# Designing a minibinder against a bacterial MaoC-like domain-containing protein

The target is a bacterial MaoC-like domain-containing protein: MSALPDWNVGDELEERTPPPVDRDQLRLYAEASGDPNPIHLSDESAAAAGLPGVIAHGMLTVATMGLLFSPYLEHGHVKTFRSRFSGMVFLGDRLRVGGRVTGVERIIEGRLRTFEVYARRDGDTVASGEVEFLVPEGPAGTPP

The starting binder is a 73-residue minibinder: GEEYELLMYLSVMADGETATVTLADGSSDDPLVFPARRDPDDPDVYKGEDFTVTFHDPNEVTLKATRPVRVRR

In silico complex, binder last:
């Protein structure tokens, strides 16, 4: 159970370190996403495509940054998630995922918190993005 | 009682005139799938009831919720 932090511009989110990428994770992601491309599942297919090994789906890498907000979903929701994939992730890679508050404002729908987010392997960024997390206000003027 | 699920996976796939946004708990067999169709006025944009997806380039995408979406356990 996670309380909503009192986020201020410049605050850093606690960095997450999901388990290393493995074949079960990739199989489950392929099934859940509907992306059956065999370069994510088969050593032979990756080699035939000229890759040094099986790679994670680019969107799985991007989606890992969304885990930063899972603890807070009882308080609000992700309104906007802009993301860029910038590097390949291979089986066995371990990512460090983090972010920083870049905006704090009130809008008509509620309190909006903006974040820059990243996923890195050994200090190299392999995905990055910007997230807007909205904490809705009710019609009665939810406290600031 | 009502329980909140952690959002473990977010996926966006596009295939010509359609796209899907998939929200899945890593432990769940029942992902939430939100279809979208290509905007006739903007070929980089796909609109659905729950999400708008913009593909800026093959490696950069923006997902915008058009209404609050709750992940159900």
């Amino acid at each position: 159970m996670s309380a909503l932090p009192d986020w201020n511009v410049g605050d850093e989110l606690e960095e997450r370190t999901p388990p290393p990428v493995d074949r079960d994770q990739l199989r489950l992601y392929a099934e859940a996403s509907g992306d059956p491309n065999p370069i994510h599942l088969s050593d032979e297919s990756a080699a035939a495509a000229g890759l040094p090994g099986v790679i994670a789906h680019g969107m799985l890498t991007v989606a890992t940054m969304g885990l930063l907000f899972s603890p807070y979903l009882e308080h609000g929701h992700v309104k906007t998630f802009r993301s860029r994939f910038s590097g390949m992730v291979f089986l066995g890679d371990r990512l460090r995922v983090g972010g920083r508050v870049t905006g704090v404002e009130r809008i008509i729908e509620g309190r909006l918190r903006t974040f820059e987010v990243y996923a890195r392997r050994d200090g190299d960024t392999v995905a990055s993005g910007e997230v807007e997390f909205l904490v809705p206000e009710g019609p009665a003027g939810t406290p600031p | 009682g009502e329980e909140y699920e952690l959002l473990m996976y977010l996926s966006v796939m596009a295939d010509g005139e359609t796209a899907t946004v998939t929200l899945a708990d890593g432990s769940s067999d029942d992902p939430l799938v939100f279809p979208a169709r290509r905007d006739p006025d903007d070929p980089d944009v796909y609109k659905g009831e729950d999400f708008t997806v913009t593909f800026h380039d093959p490696n950069e995408v923006t997902l915008k919720a058009t209404r609050p979406v709750r992940v159900r356990r």

All structures and binding changes described here are computational predictions, unconfirmed by measurement.

## The binder's first helix and nearby strands and loops

In trial 1, the binder with T22L is predicted to outbind the starting design. On the binder's second strand, T22 only grazes the target's A32, whereas leucine packs against it. A longer, nonpolar side chain probably suits this small hydrophobic spot better. The binder's Y4 also gains contact with target L73, and its Y9 with target A63. T22L is carried forward.

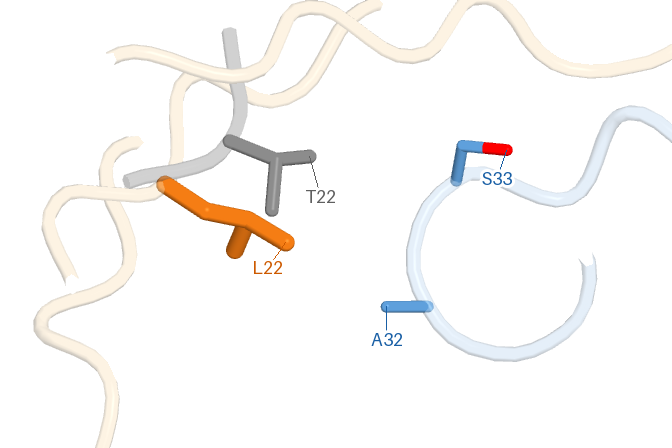
T22L near target A32 and S33, with the old side chain in gray, the new one in orange and target residues in blue. Throughout, dashed lines are the polar contacts of just the one model drawn; the text counts only contacts that most of the models share.

In trial 2, the Y9M variant's predicted affinity is about that of the best design so far. From a binder loop, Y9 lies against the target's Y29, L60 and A63. Methionine keeps only the Y29 contact, and binder Y4 leaves target L73. A long, nonpolar side chain seems an adequate substitute for the ring, but with no gain, tyrosine stays.

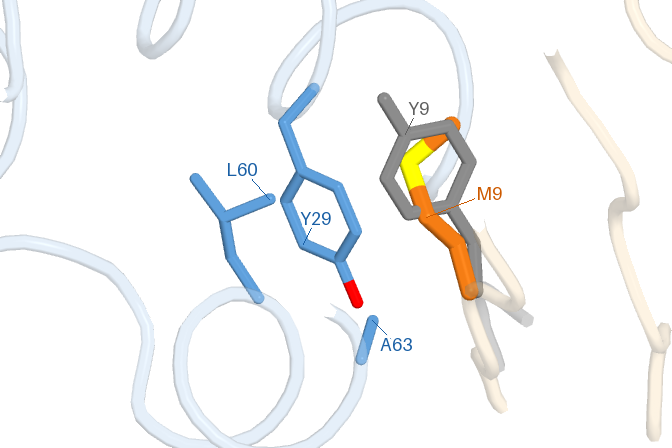
Y9M with target Y29, L60 and A63.

In trial 3, introducing G16E has little effect on modelled binding. Neither residue makes steady contact with the target from this loop. The binder shifts, bringing its M13 against target G34 while losing contacts from its Y4, E5 and S11. The position appears tolerant, and the mutation is not kept.

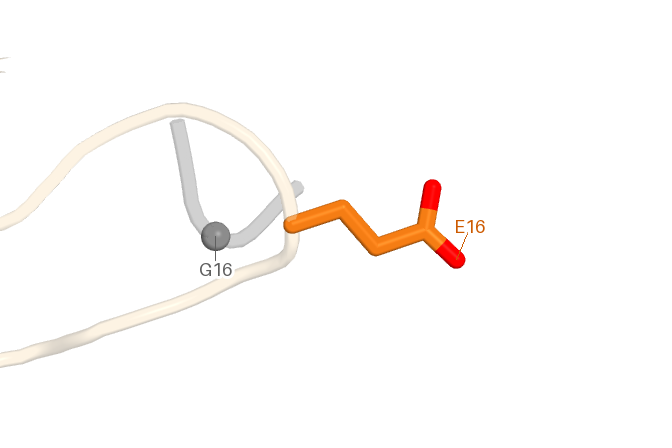
G16E, with no target residue close enough to be drawn.

In trial 4, the binder with L6F is expected to match the best design so far. In the binder's first helix, L6 packs against target G66 and L73, and its backbone hydrogen-bonds to target L67 and S70. Phenylalanine retains the S70 bond and the L73 contact but loses the others, and the binder's Y4 and E5 also lose packing. Either hydrophobic side chain seems to serve, so leucine remains.

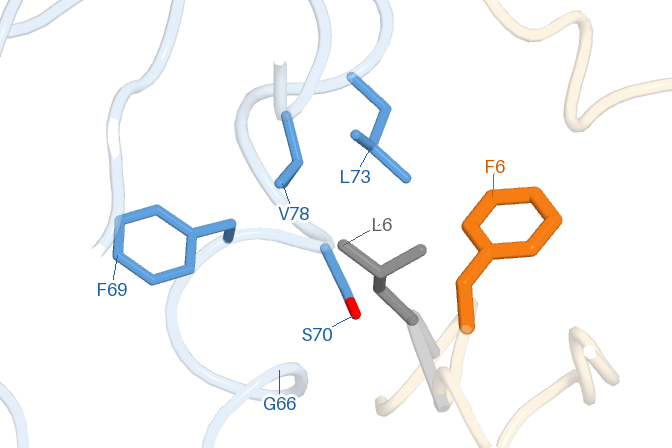
L6F among target G66, F69, S70, L73 and V78.

## Around the paired strands and the target's helices

In trial 5, the T62L variant's computed affinity falls sharply. Position 62 lies in the binder's sixth strand, which pairs backbone to backbone with a target strand. Threonine and leucine both pack against target R82, and the gains and losses nearby do not explain so large a drop. One possibility is that threonine, which branches close to the backbone, better supports the strand's extended shape. T62 is retained.

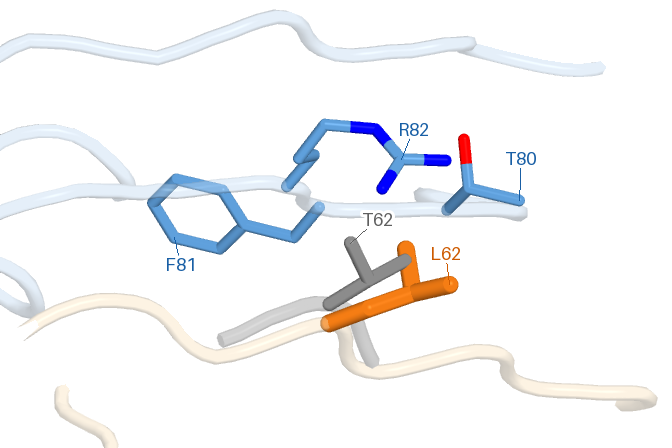
T62L opposite target T80, F81 and R82.

In trial 6, D57W is predicted to impair binding severely. D57, on the binder's fifth strand, has no steady target contact in the best design so far, although it forms a salt bridge with target R84 in the starting design. With tryptophan, no reliable bound arrangement emerges. A bulky ring may fit poorly here, or the negative charge near R84 may be missed. Aspartate stays.

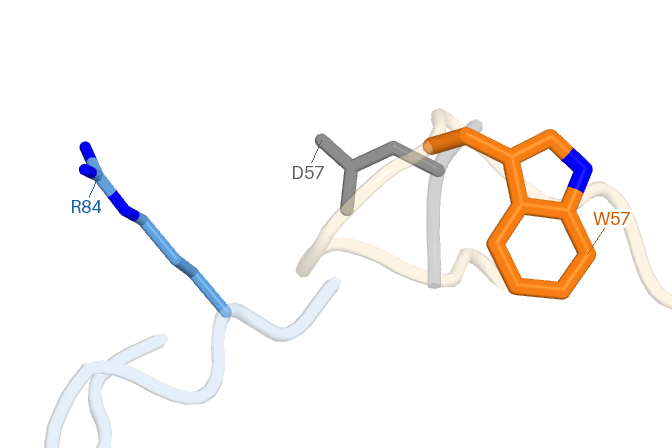
D57W near target R84.

In trial 7, the binder with L7R is predicted to fall far short of the best design so far. The binder's loop residue L7 rests against L67 on a target helix, and the arginine variant cannot be placed on the target with confidence. Putting a charge against this nonpolar surface is the likely cost, and the mutation is dropped.

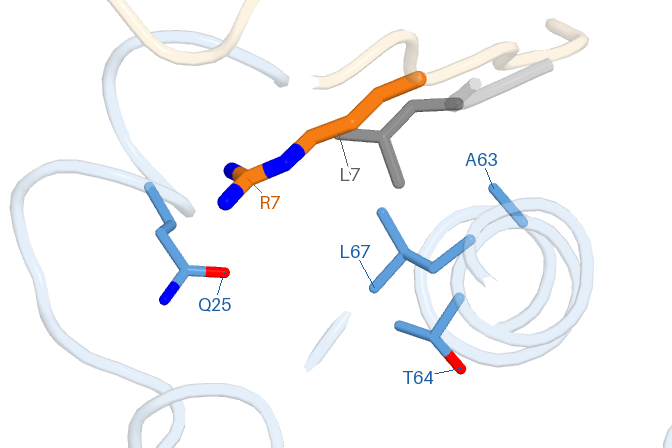
L7R with target Q25, A63, T64 and L67.

In trial 8, the H56F variant's modelled affinity decreases. H56, on the binder's fifth strand, packs against target R82, while phenylalanine makes no lasting contact. Binder V61 gains a hydrogen bond to target S83, and binder Y4 loses target L73. The smaller, polar histidine ring may be the better partner for arginine, and it is kept.

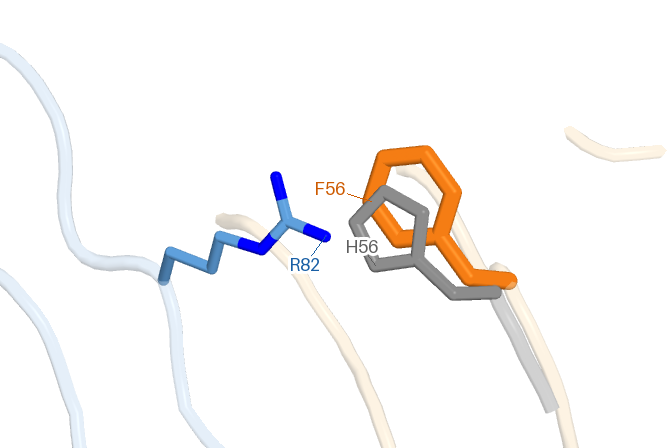
H56F beside target R82.

In trial 9, Y4A leaves predicted binding essentially unchanged. In the binder's first helix, Y4 packs against target L73 and makes a backbone hydrogen bond to target S70. Alanine holds neither contact, which suggests that they contribute little. The design continues with tyrosine.

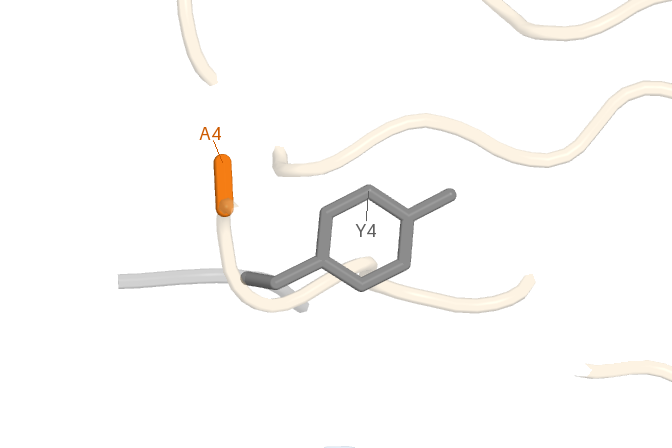
Y4A, with the old binder laid onto the new pose and no target residue close enough to be drawn.

In trial 10, the binder with E60R is expected to bind much more weakly than the best design so far. E60, on the binder's sixth strand, forms salt bridges with target R82 and R84. With arginine in its place, the model finds no convincing complex. Reversing the charge probably turns attraction to both arginines into repulsion, so E60 stays.

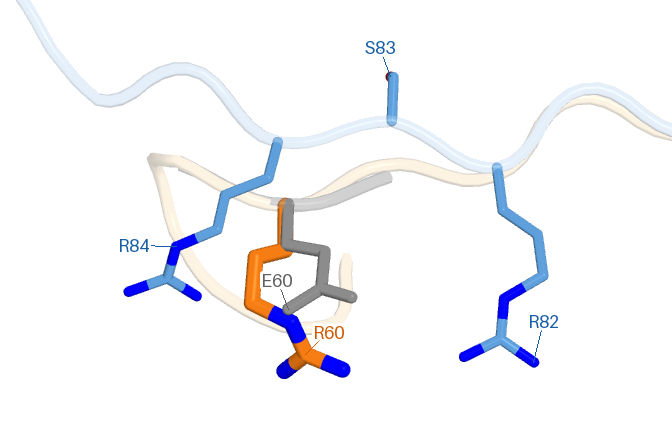
E60R facing target R82, S83 and R84.

## The binder's loops and N-terminal region

In trial 11, the D29K variant's predicted affinity increases. Neither aspartate nor lysine at this binder loop position touches the target steadily, and the only contact change is the loss of binder Y4 from target L73. The contacts do not explain the gain, which might reflect longer-range electrostatics or an effect on the loop itself. D29K joins T22L in the best design so far.

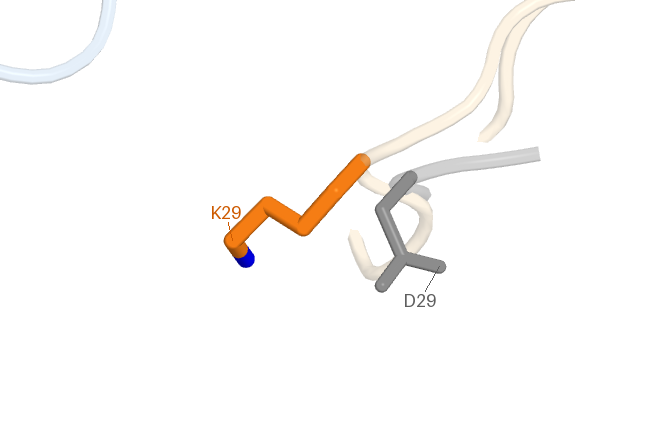
D29K, with no target residue near enough to be shown.

In trial 12, introducing Y9A weakens modelled binding. Alanine still touches target Y29 but gives up tyrosine's contacts with target L60 and A63. Methionine loses the same contacts without a penalty, so they cannot be the whole explanation. Side-chain bulk in this binder loop may be what matters, and Y9 is retained.

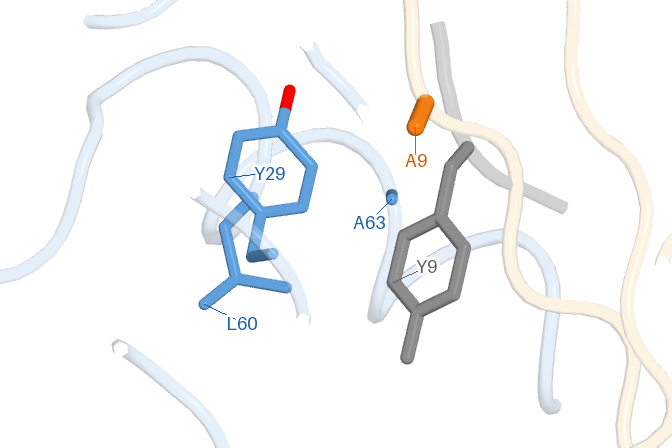
Y9A with target Y29, L60 and A63.

In trial 13, the binder with S11V is predicted to underperform the best design so far. On the binder's first strand, S11 packs against target S33 and hydrogen-bonds to its backbone. Valine has no hydroxyl for that bond and only brushes target Y29 and M59. The binder shifts, and its Y9, L10 and A65 each lose a contact. A small polar side chain seems to help seat this region, so serine stays.

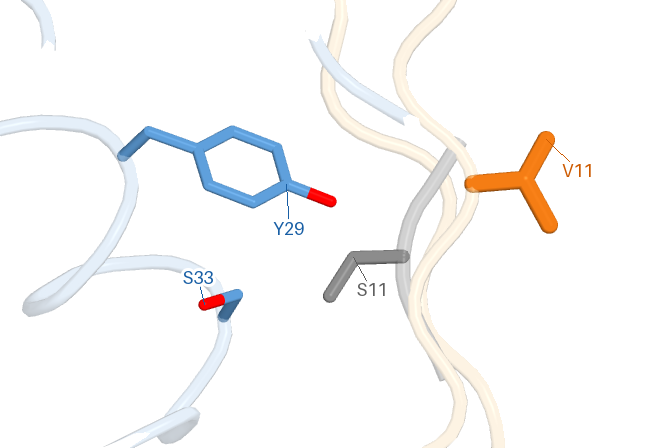
S11V near target Y29 and S33.

In trial 14, the Y9E variant's computed affinity drops steeply. Tyrosine's packing against target Y29, L60 and A63 gives way to a complex too uncertain to interpret. Taken with the methionine and alanine results, this suggests that the largely nonpolar patch favors a big, uncharged side chain and tolerates a carboxylate poorly. The mutation is discarded.

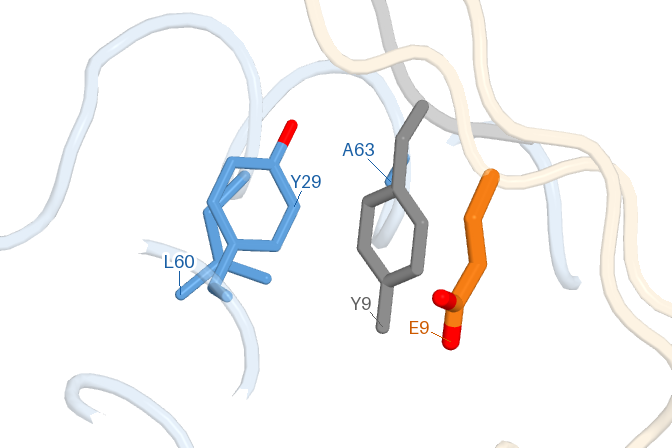
Y9E with target Y29, L60 and A63.

In trial 15, E5P makes no appreciable difference to predicted binding. E5, in the binder's first helix, forms a salt bridge with target R16, whereas proline only skims target S70 and L73. This salt bridge appears dispensable, and proline is often tolerated near the start of a helix. With nothing gained, E5 remains.

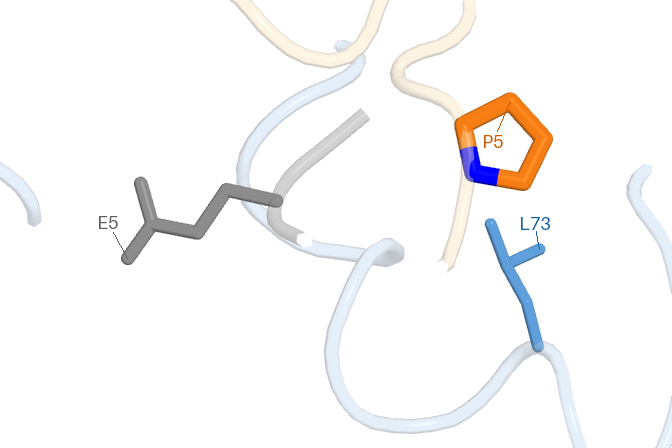
E5P near target L73, with the old binder laid onto the new pose.

In trial 16, the binder with V69S is expected to bind less well than the best design so far. V69, in a loop after the binder's sixth strand, makes only glancing contact with target H77, and serine makes none that persists. So small a change hardly explains the result, though valine may help support the binder's own structure. It is kept.

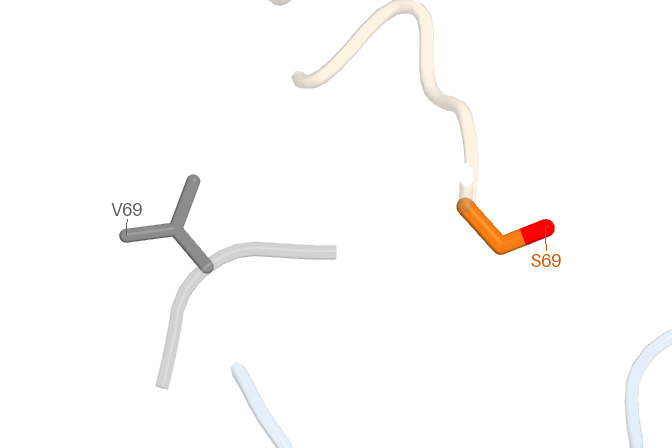
V69S, with the old binder laid onto the new pose and no target residue close enough to be drawn.

In trial 17, the S28F variant's predicted affinity rises. The binder's loop residue S28 has no steady target contact, but phenylalanine reaches the target's L28, Y29 and L60. The ring probably helps by covering hydrophobic surface that serine cannot reach. The binder's M8 and L10 gain packing against target G66 and F81, respectively, and its S11 hydrogen-bonds to target Y29, while its L6, Y9 and L10 each lose a contact. S28F is carried forward.

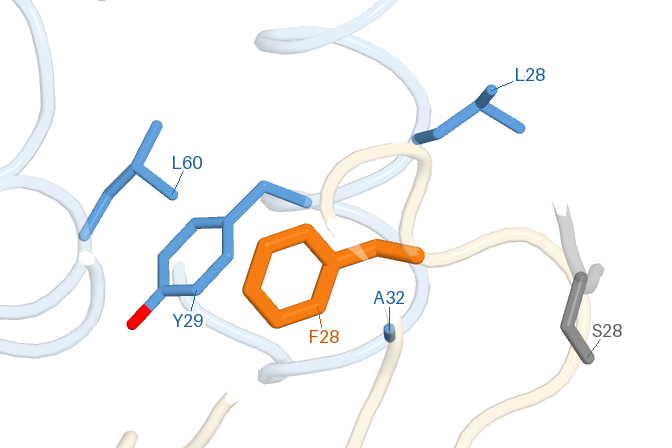
S28F with target L28, Y29, A32 and L60, with the old binder laid onto the new pose.

## The whole interface

The best design overall carries T22L/S28F/D29K and is predicted to bind far better than the starting design, with a confidently modelled interface.

Its sequence is: GEEYELLMYLSVMADGETATVLLADGSFKDPLVFPARRDPDDPDVYKGEDFTVTFHDPNEVTLKATRPVRVRR

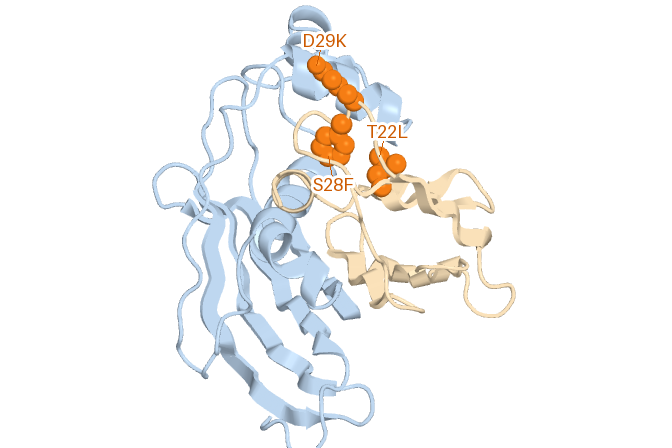
The final complex, with the target in pale blue, the binder in pale orange and the side chains that differ from the start as orange spheres.

The predictions favor a binder that pairs with the target's exposed strand, here through backbone hydrogen bonds from binder N59, V61, L63 and A65 to target F85, S83, F81 and K79. Alongside this pairing, target R82 and R84 are best met by an acidic residue at binder position 60, with histidine at 56, aspartate at 57 and threonine at 62. A positive charge at 60 and bulkier hydrophobic replacements at the other three are disfavored.

Against the target's helices, the predictions favor hydrophobic side chains: leucine at binder position 22 for target A32, and phenylalanine at 28 for target L28, Y29 and L60. They also favor leucine at binder position 7, a large uncharged residue at 9 and a small hydrogen-bonding one at 11. Arginine at 7, glutamate or alanine at 9 and valine at 11 are best avoided. Binder positions 4, 5, 6 and 16 tolerate the changes tried, while lysine at 29 and valine at 69 are preferred for reasons the contacts leave open.